Student: The target is a CMP/dCMP-type deaminase domain-containing protein, with this sequence: MAHELTTDEQQLISYAEKAIIRFNTIRQNHGGIDTLYSFILSDSGKIYDGACFEPSIQQATICGERHAIANLILQESYSARIRSILVADPVPSVQNVSTTPCGTCRHIIHQFSTPEATVLCMQYMRQGTTWVFPRIDTYLIKDLYPYPYTPNEHLWD

The starting binder is a nanobody: EVQLVESGGGVVQPGRSLRLSCAASGFPISSYYMHWVRQAPGKGLEWIGNIFFAGSTLYNPSLKSLVTISRDDSTNTLYLQMNSLRAEDTAIYYCARASFITIDGELYQYHASWGKGTLVTVSS

Predicted complex (target, then binder):
């Protein structure tokens, strides 16, 4: 099925590129490495940032998607809805398949979105002191999470 | 109306440098991936490189050491700097605006808008 990328999705890609360059420039100046980022365009039109947070205690790791969703909820409330989410994965070379959200992240994205919300999966690569964005794959959340876990629903009603 | 106008072509001696310009109107140049493409006489199109929304650039590996793409958002102009020109660099040079389309979940770029091109001839 074919469709043109929306203006909103292009806005999200543009924002993500700028944010990745800015964040990674800061991190690289302090000895940090490239990381996974997530960016949410909400129904309000605002964009919320998330980065993979890996503390020294591994079980306290927060994925970028959950980080971005926490910022969304903090600023807009539990009634907030995701229009589009972008997940950016650093790669050493262009891969044939982009990293997609894990199962936990698919669930929480689905919870705060309509079935038609888009998930943009971006590969990004270091090139010298800057970064390039050679590939994006797109999905609908309903296609990534077609049989959602719904603990408050009865299967027969 | 979307327009792309290339300029700066002409006859240049081998080993020299040349800077091409692409003046864009009808859209902000920073809102699209912009590309340079060339076509040598009797040959197919050859991709030179692109500039991303944030301003970083990616080049055809065979041309990477010879070319630099830049963008001036305040004048809405895309540039191609070419160094150490050779006779084989004789071509019509085009700038192109990319659009995105998703087909079966894969995102593709296609060059929806093109300039008229500017001819570069490298000869003594």
């Amino acid at each position: 099925m074919a469709h043109e990328l929306t203006t909103d999705e292009q806005q999200l890609i543009s924002y993500a590129e700028k944010a990745i360059i800015r964040f990674n420039t800061i991190r690289q100046n302090h000895g940090g490495i490239d990381t996974l980022y997530s960016f949410i365009l909400s129904d309000s039109g605002k964009i919320y940032d998330g980065a993979c947070f890996e503390p020294s205690i591994q079980q306290a790791t927060i994925c970028g998607e959950r980080h971005a969703i926490a910022n969304l909820i903090l600023q807009e409330s539990y009634s907030a809805r995701i229009r589009s989410i972008l997940v950016a994965d650093p790669v050493p070379s262009v891969q044939n398949v982009s990293t997609t959200p894990c199962g936990t992240c698919r669930h929480i994205i689905h919870q705060f979105s309509t079935p038609e919300a888009t998930v943009l999966c971006m590969q990004y690569m270091r090139q010298g002191t800057t970064w390039v964005f050679p590939r994006i794959d797109t999905y609908l959340i309903k296609d990534l999470y077609p049989y959602p876990y719904t603990p408050n629903e009865h299967l027969w009603d | 109306e979307v327009q792309l106008v290339e300029s700066g072509g002409g006859v240049v001696q081998p080993g020299r440098s040349l800077r091409l310009s692409c003046a864009a109107s009808g859209f902000p140049i920073s809102s699209y991936y912009m590309h340079w493409v060339r076509q040598a006489p009797g040959k197919g199109l050859e991709w030179i490189g692109n500039i991303f929304f944030a301003g970083s650039t990616l080049y055809n590996p065979s041309l990477k050491s010879l070319v630099t793409i830049s963008r001036d958002d305040s004048t809405n102009t895309l540039y191609l700097q070419m160094n150490s020109l050779r006779a084989e660099d004789t071509a019509i040079y085009y700038c192109a605006r990319a659009s995105f389309i998703t087909i079966d979940g894969e995102l593709y770029q296609y060059h929806a808008s093109w300039g008229k091109g500017t001819l570069v001839t490298v000869s003594s």

Numbering sequentially along each chain, how does it sit?

Tutor: Binder Tyr33 in CDR1 and Phe53 and Ala54 in CDR2 gather around Glu17 on a target helix. Binder Phe52, Ser56 and Thr57 meet the target between Gln127 and Phe133. CDR3 forms backbone hydrogen bonds with the target's N-terminal loop and Thr138. Every structure, gain, loss and neutral effect here is a computed estimate, not a measurement.

Student: What does the binder mutation Glu106→Arg do?

Tutor: It is predicted to be beneficial, and this mutant becomes the baseline. The CDR3 glutamate only grazes target Arg135 and Asp137. Arginine lies against Arg135, and the backbone of binder Gly105 gains a hydrogen bond to target Thr138. Better packing, or removing a negative charge near Asp137, may outweigh the repulsion between the arginines.

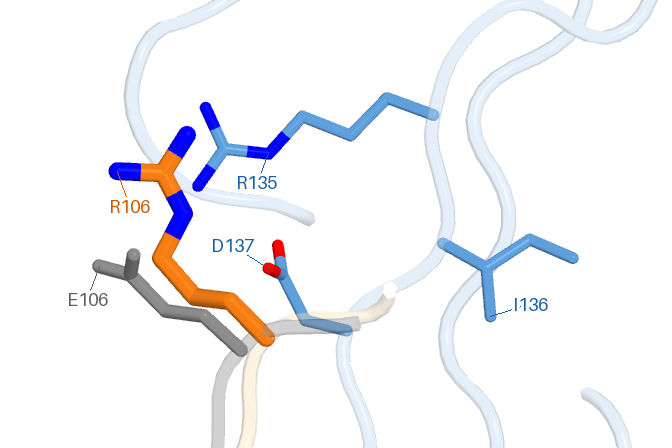
Glu106→Arg, with the old side chain gray, the new one orange, and target Arg135, Ile136 and Asp137 blue. These views use one predicted model apiece and draw its polar contacts as dashes; the description keeps to bonds found in a majority of the models.

Student: How about Ser56→Phe, Thr57→Gly and Arg106→Asn together?

Tutor: That mutant ranks far lower. The original residues hydrogen-bond to target Trp131 and Gln127 and touch Arg135, respectively, but the mutant cannot be placed reliably. With the mutations combined, none can be singled out.

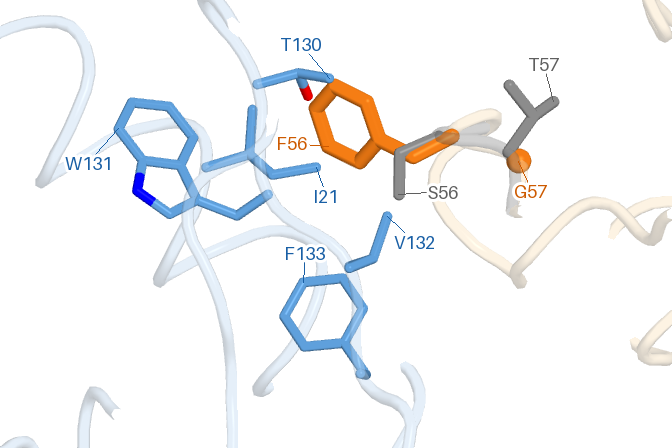
Ser56→Phe and Thr57→Gly laid onto the baseline pose, near target Ile21, Trp131 and Val132.

Student: And Phe100→Leu, in CDR3?

Tutor: Computed binding goes up, so leucine is carried forward. Like the baseline's phenylalanine, it touches target Leu5 and pairs with its backbone, but it also rests against target Gln10. Contacts with target Ala2 and His3 rearrange too. A smaller, branched hydrophobic side chain may fit better where the target's loop meets its helix.

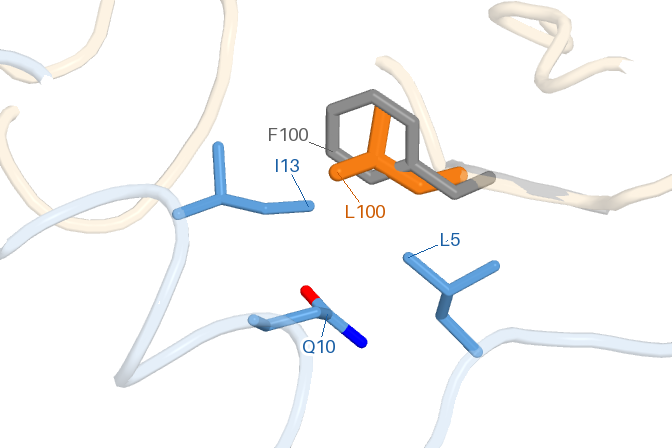
Phe100→Leu beside target Leu5, Gln10 and Ile13.

Student: What happens with Ala54→His?

Tutor: Predicted binding is much weaker. Alanine nestles against target Glu17 and Lys18, with its backbone hydrogen-bonded to Glu17. No trustworthy arrangement emerges for histidine, whose ring is plausibly too large for a spot so close to the helix.

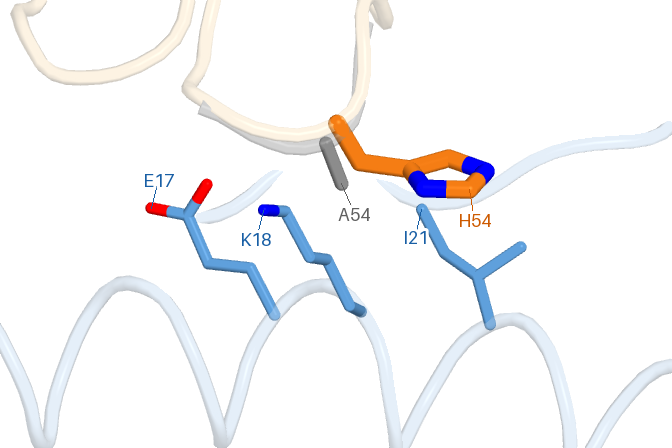
Ala54→His with target Glu17, Lys18 and Ile21.

Student: Does Thr57→Ile change anything?

Tutor: It is predicted to be neutral, and threonine stays. Either residue bonds to target Gln127 through its backbone, which probably explains why the hydroxyl is dispensable. Binder Thr102 loses a hydrogen bond to target His3 without evident cost.

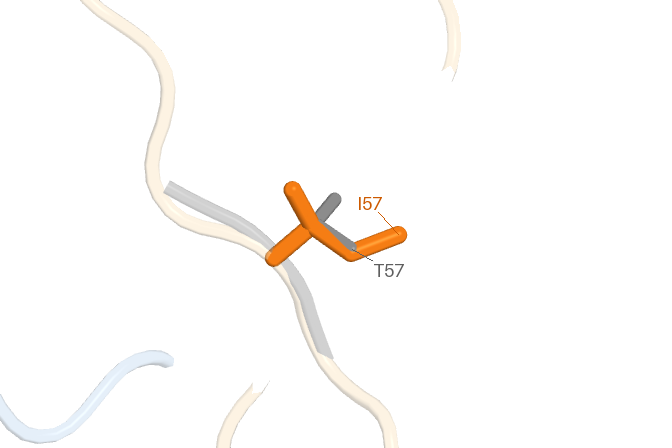
Thr57→Ile, with no target residue near enough to draw.

Student: What about Gly105→Tyr?

Tutor: It is predicted to be strongly deleterious. Glycine pairs with the backbone of target Thr138, whereas tyrosine pairs with target Pro134 and leans on Pro134 and Val94. The binder shifts, its Thr102 loses hydrogen bonding to target His3, and its Leu100 leaves target Gln10. The new contacts apparently fail to make up for disturbing CDR3's alignment.

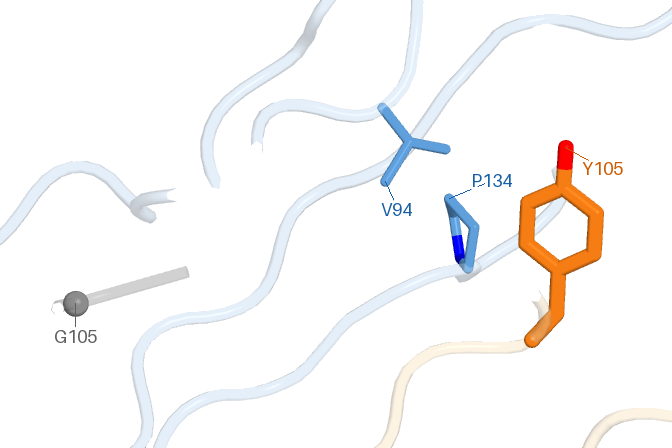
Gly105→Tyr near target Val94 and Pro134, with the old binder laid onto the new pose.

Student: How does Phe52→Trp fare?

Tutor: Computed binding goes down sharply. Phenylalanine covers a hydrophobic patch formed by target Val132 and Phe133. Tryptophan is also aromatic, but its larger ring system may not fit. That remains an inference, since the mutant's placement is uncertain.

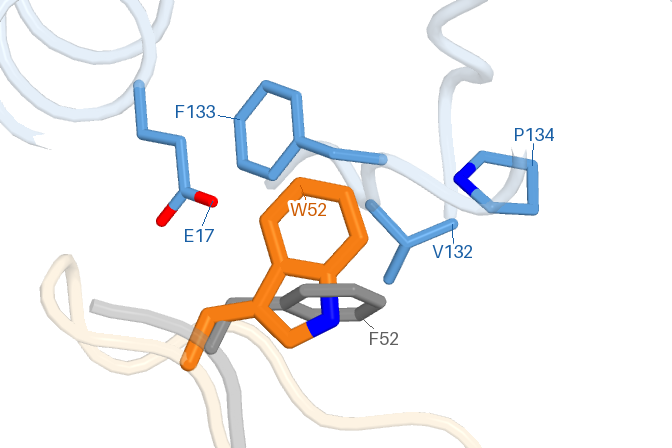
Phe52→Trp laid onto the baseline pose, beside target Glu17, Val132, Phe133 and Pro134.

Student: And His111→Leu?

Tutor: This mutant ranks higher and becomes the baseline. Neither residue at this CDR3 position keeps a consistent contact with the target, so the contacts do not explain the gain.

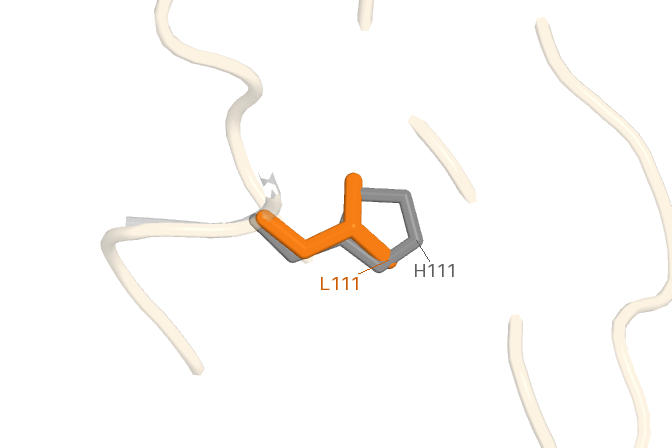
His111→Leu, with no target residue within drawing distance.

Student: What does Arg106→Pro do?

Tutor: It is predicted to be tolerated, with no real change, so arginine remains. Proline gives up both the packing and the like-charge encounter with target Arg135, and only brushes that strand. Binder Thr102 gains contacts with target His3 and Thr138, while binder Asp104 loses a hydrogen bond to target Met1. Perhaps the earlier gain owes more to removing glutamate than to adding arginine.

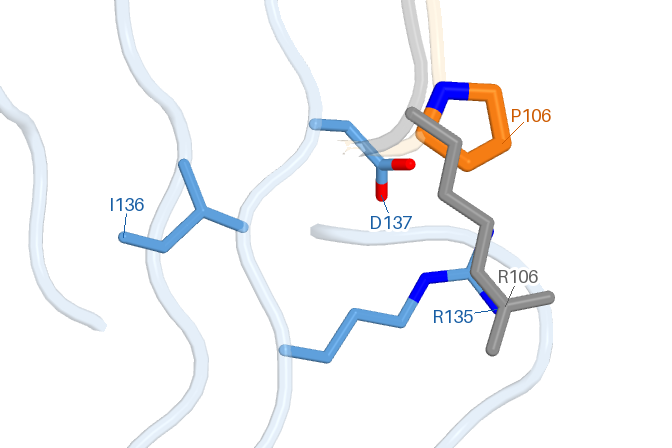
Arg106→Pro alongside target Arg135, Ile136 and Asp137.

Student: Suppose Phe52→Ile, Ser99→Arg and Arg106→Gly come together?

Tutor: The combination is predicted to be severely damaging and yields no dependable structure of the complex. It removes the ring facing target Val132 and Phe133 and the side chain facing target Arg135. It also puts a long, charged residue where serine scarcely reaches target Glu4. Any of these could contribute.

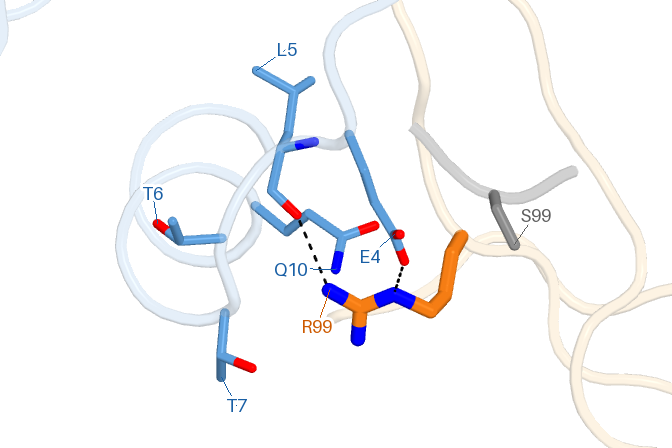
Ser99→Arg near target Glu4, Leu5, Thr6, Thr7 and Gln10.

Student: What about Leu100→Tyr?

Tutor: It ranks far below the baseline. Tyrosine still touches target Leu5, but loses the backbone pairing with it and the contact with target Gln10. Other CDR3 contacts with target Met1 and Glu4 disappear as well. Since leucine also outranks phenylalanine, this site seems to prefer a compact aliphatic group to a ring, especially one extended by a hydroxyl.

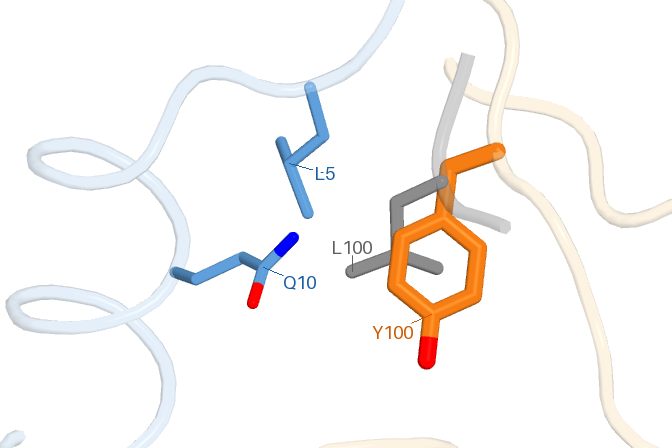
Leu100→Tyr with target Leu5 and Gln10.

Student: And Gly105→His?

Tutor: Predicted binding is about the same, and glycine is kept. Histidine preserves the backbone pairing with target Thr138, offers that backbone a side-chain hydrogen bond, and lies against target Tyr139. So glycine is not required. What separates histidine from tyrosine here may be whether the Thr138 pairing survives.

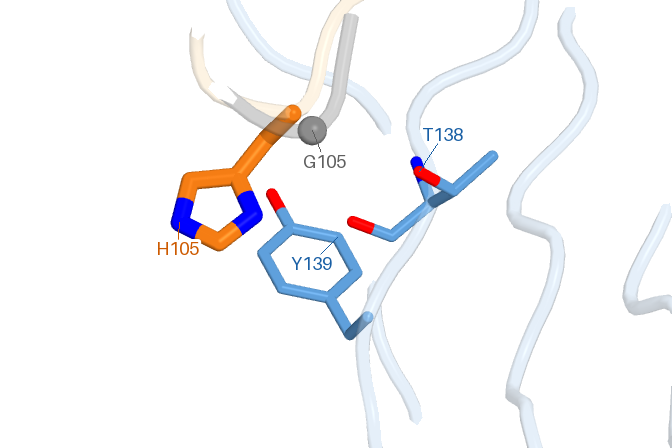
Gly105→His beside target Thr138 and Tyr139.

Student: How does Ser56→Trp compare?

Tutor: Computed binding goes down steeply. Serine's small hydroxyl bonds to the backbone of target Trp131, and the mutant has no well-defined position on the target. Tryptophan probably sacrifices that bond and crowds the strand. The earlier combination containing Ser56→Phe fits this reading without proving it.

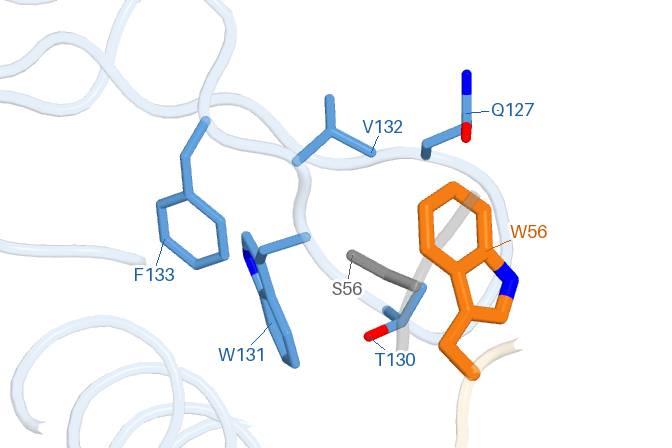
Ser56→Trp near target Gln127, Thr130, Trp131, Val132 and Phe133.

Student: What about Tyr33→Lys, in CDR1?

Tutor: It is predicted to be highly deleterious. Tyrosine both hydrogen-bonds to target Glu17 and rests against it. Lysine could in principle form a salt bridge, yet no reliable binding arrangement appears. Opposite charge seems a poor substitute for a rigid ring holding a hydroxyl in place.

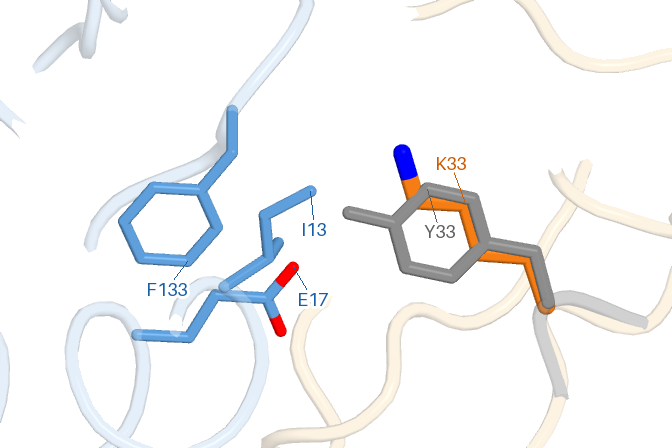
Tyr33→Lys laid onto the baseline pose, with target Ile13, Glu17 and Phe133.

Student: What comes of Thr57→Ala, Ile103→Ala and Leu107→Met?

Tutor: Together they are predicted to be advantageous, and all enter the baseline. Each keeps its predecessor's contacts: Ala57 bonds through its backbone to target Gln127, Ala103 touches target Ala2, and Met107 lies against target Leu5 and Ile136 while pairing with the latter's backbone. Binder Thr102 gains packing with target His3 and a hydrogen bond to target Thr138, although binder Asp104 and Gly105 lose some hydrogen bonding. CDR3 may settle more comfortably, but no single mutation can take the credit.

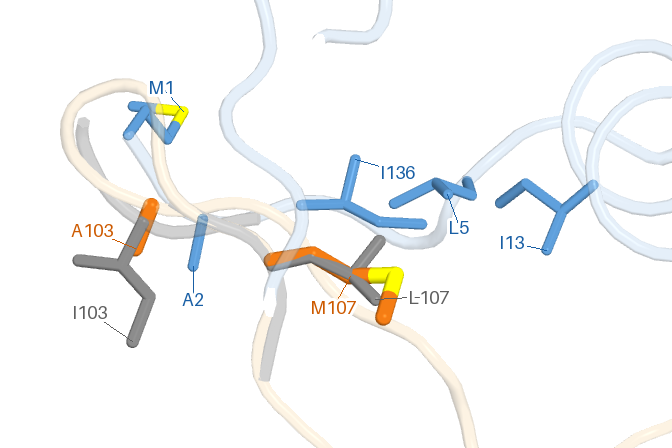
Leu107→Met and Ile103→Ala among target Met1, Ala2, Leu5, Ile13 and Ile136.

Student: And Phe53→Leu, Ile101→Val and Thr102→Ile?

Tutor: Predicted binding is far weaker. Leu53 keeps target Ser14 and Glu17 but no longer reaches Ile13. Val101 touches target Ala2 instead of His3 and Glu4. Ile102 retains the backbone pairing with target His3 but, lacking a hydroxyl, merely touches target Thr138 instead of hydrogen-bonding to it. Reduced helix coverage and the lost polar contact are plausible causes, though their effects cannot be separated.

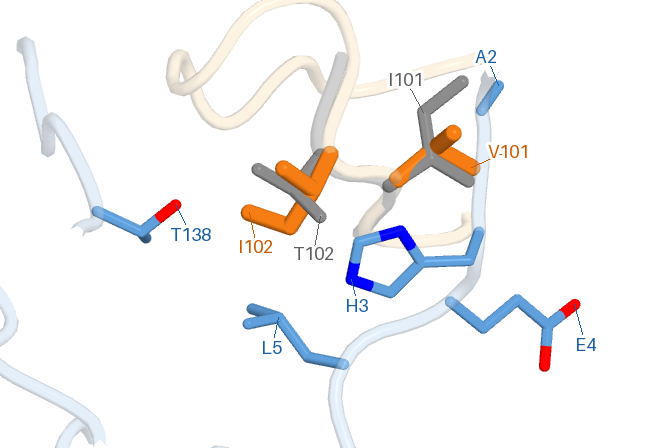
Thr102→Ile and Ile101→Val with target Ala2, His3, Glu4, Leu5 and Thr138.

Student: How about Phe52→Tyr, Ile101→Phe and Arg106→Tyr?

Tutor: That mutant ranks lower, so the baseline stands. The target partners are unchanged: Val132 and Phe133 for position 52, His3 and Glu4 for 101, and Arg135 for 106, now without the like charge. The contacts offer no clear reason for the decline.

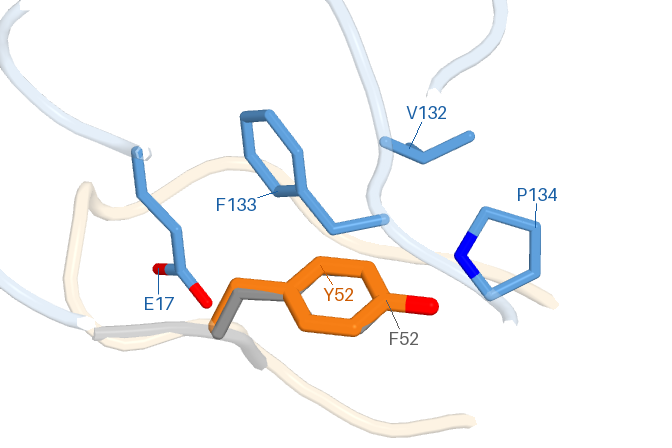
Phe52→Tyr beside target Glu17, Val132, Phe133 and Pro134.

Student: Which design ranks highest overall?

Tutor: The one carrying Thr57→Ala, Phe100→Leu, Ile103→Ala, Glu106→Arg, Leu107→Met and His111→Leu. It ranks far above the start, and its interface is predicted with confidence. Its sequence is: EVQLVESGGGVVQPGRSLRLSCAASGFPISSYYMHWVRQAPGKGLEWIGNIFFAGSALYNPSLKSLVTISRDDSTNTLYLQMNSLRAEDTAIYYCARASLITADGRMYQYLASWGKGTLVTVSS

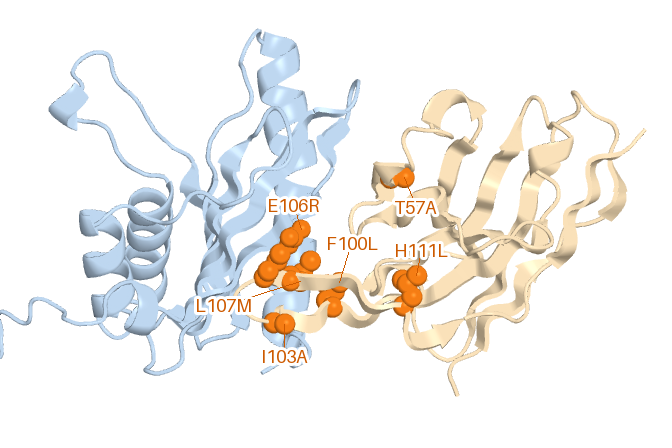
The whole complex, with the target pale blue, the binder pale orange, and side chains that differ from the start as orange spheres.

Student: So what does this target want from a binder?

Tutor: Around the target's Glu17 helix and Val132–Phe133 patch, the predictions favor a close fit: binder Tyr33 for its ring and hydroxyl, phenylalanine at 52 and probably 53, and small residues at 54 and 56. They disfavor lysine at 33, histidine at 54, and tryptophan at 52 or 56.

In CDR3, they favor preserving backbone pairing with target His3, Leu5, Ile136 and Thr138. That goes with leucine rather than an aromatic residue at binder position 100, probably threonine at 102, and a hydrophobic side chain at 107. Glycine or histidine suits 105, whereas tyrosine shifts the binder. There is more freedom at binder position 57, which bonds through its backbone, and at 106, where arginine and proline rank alike and glutamate is less favored.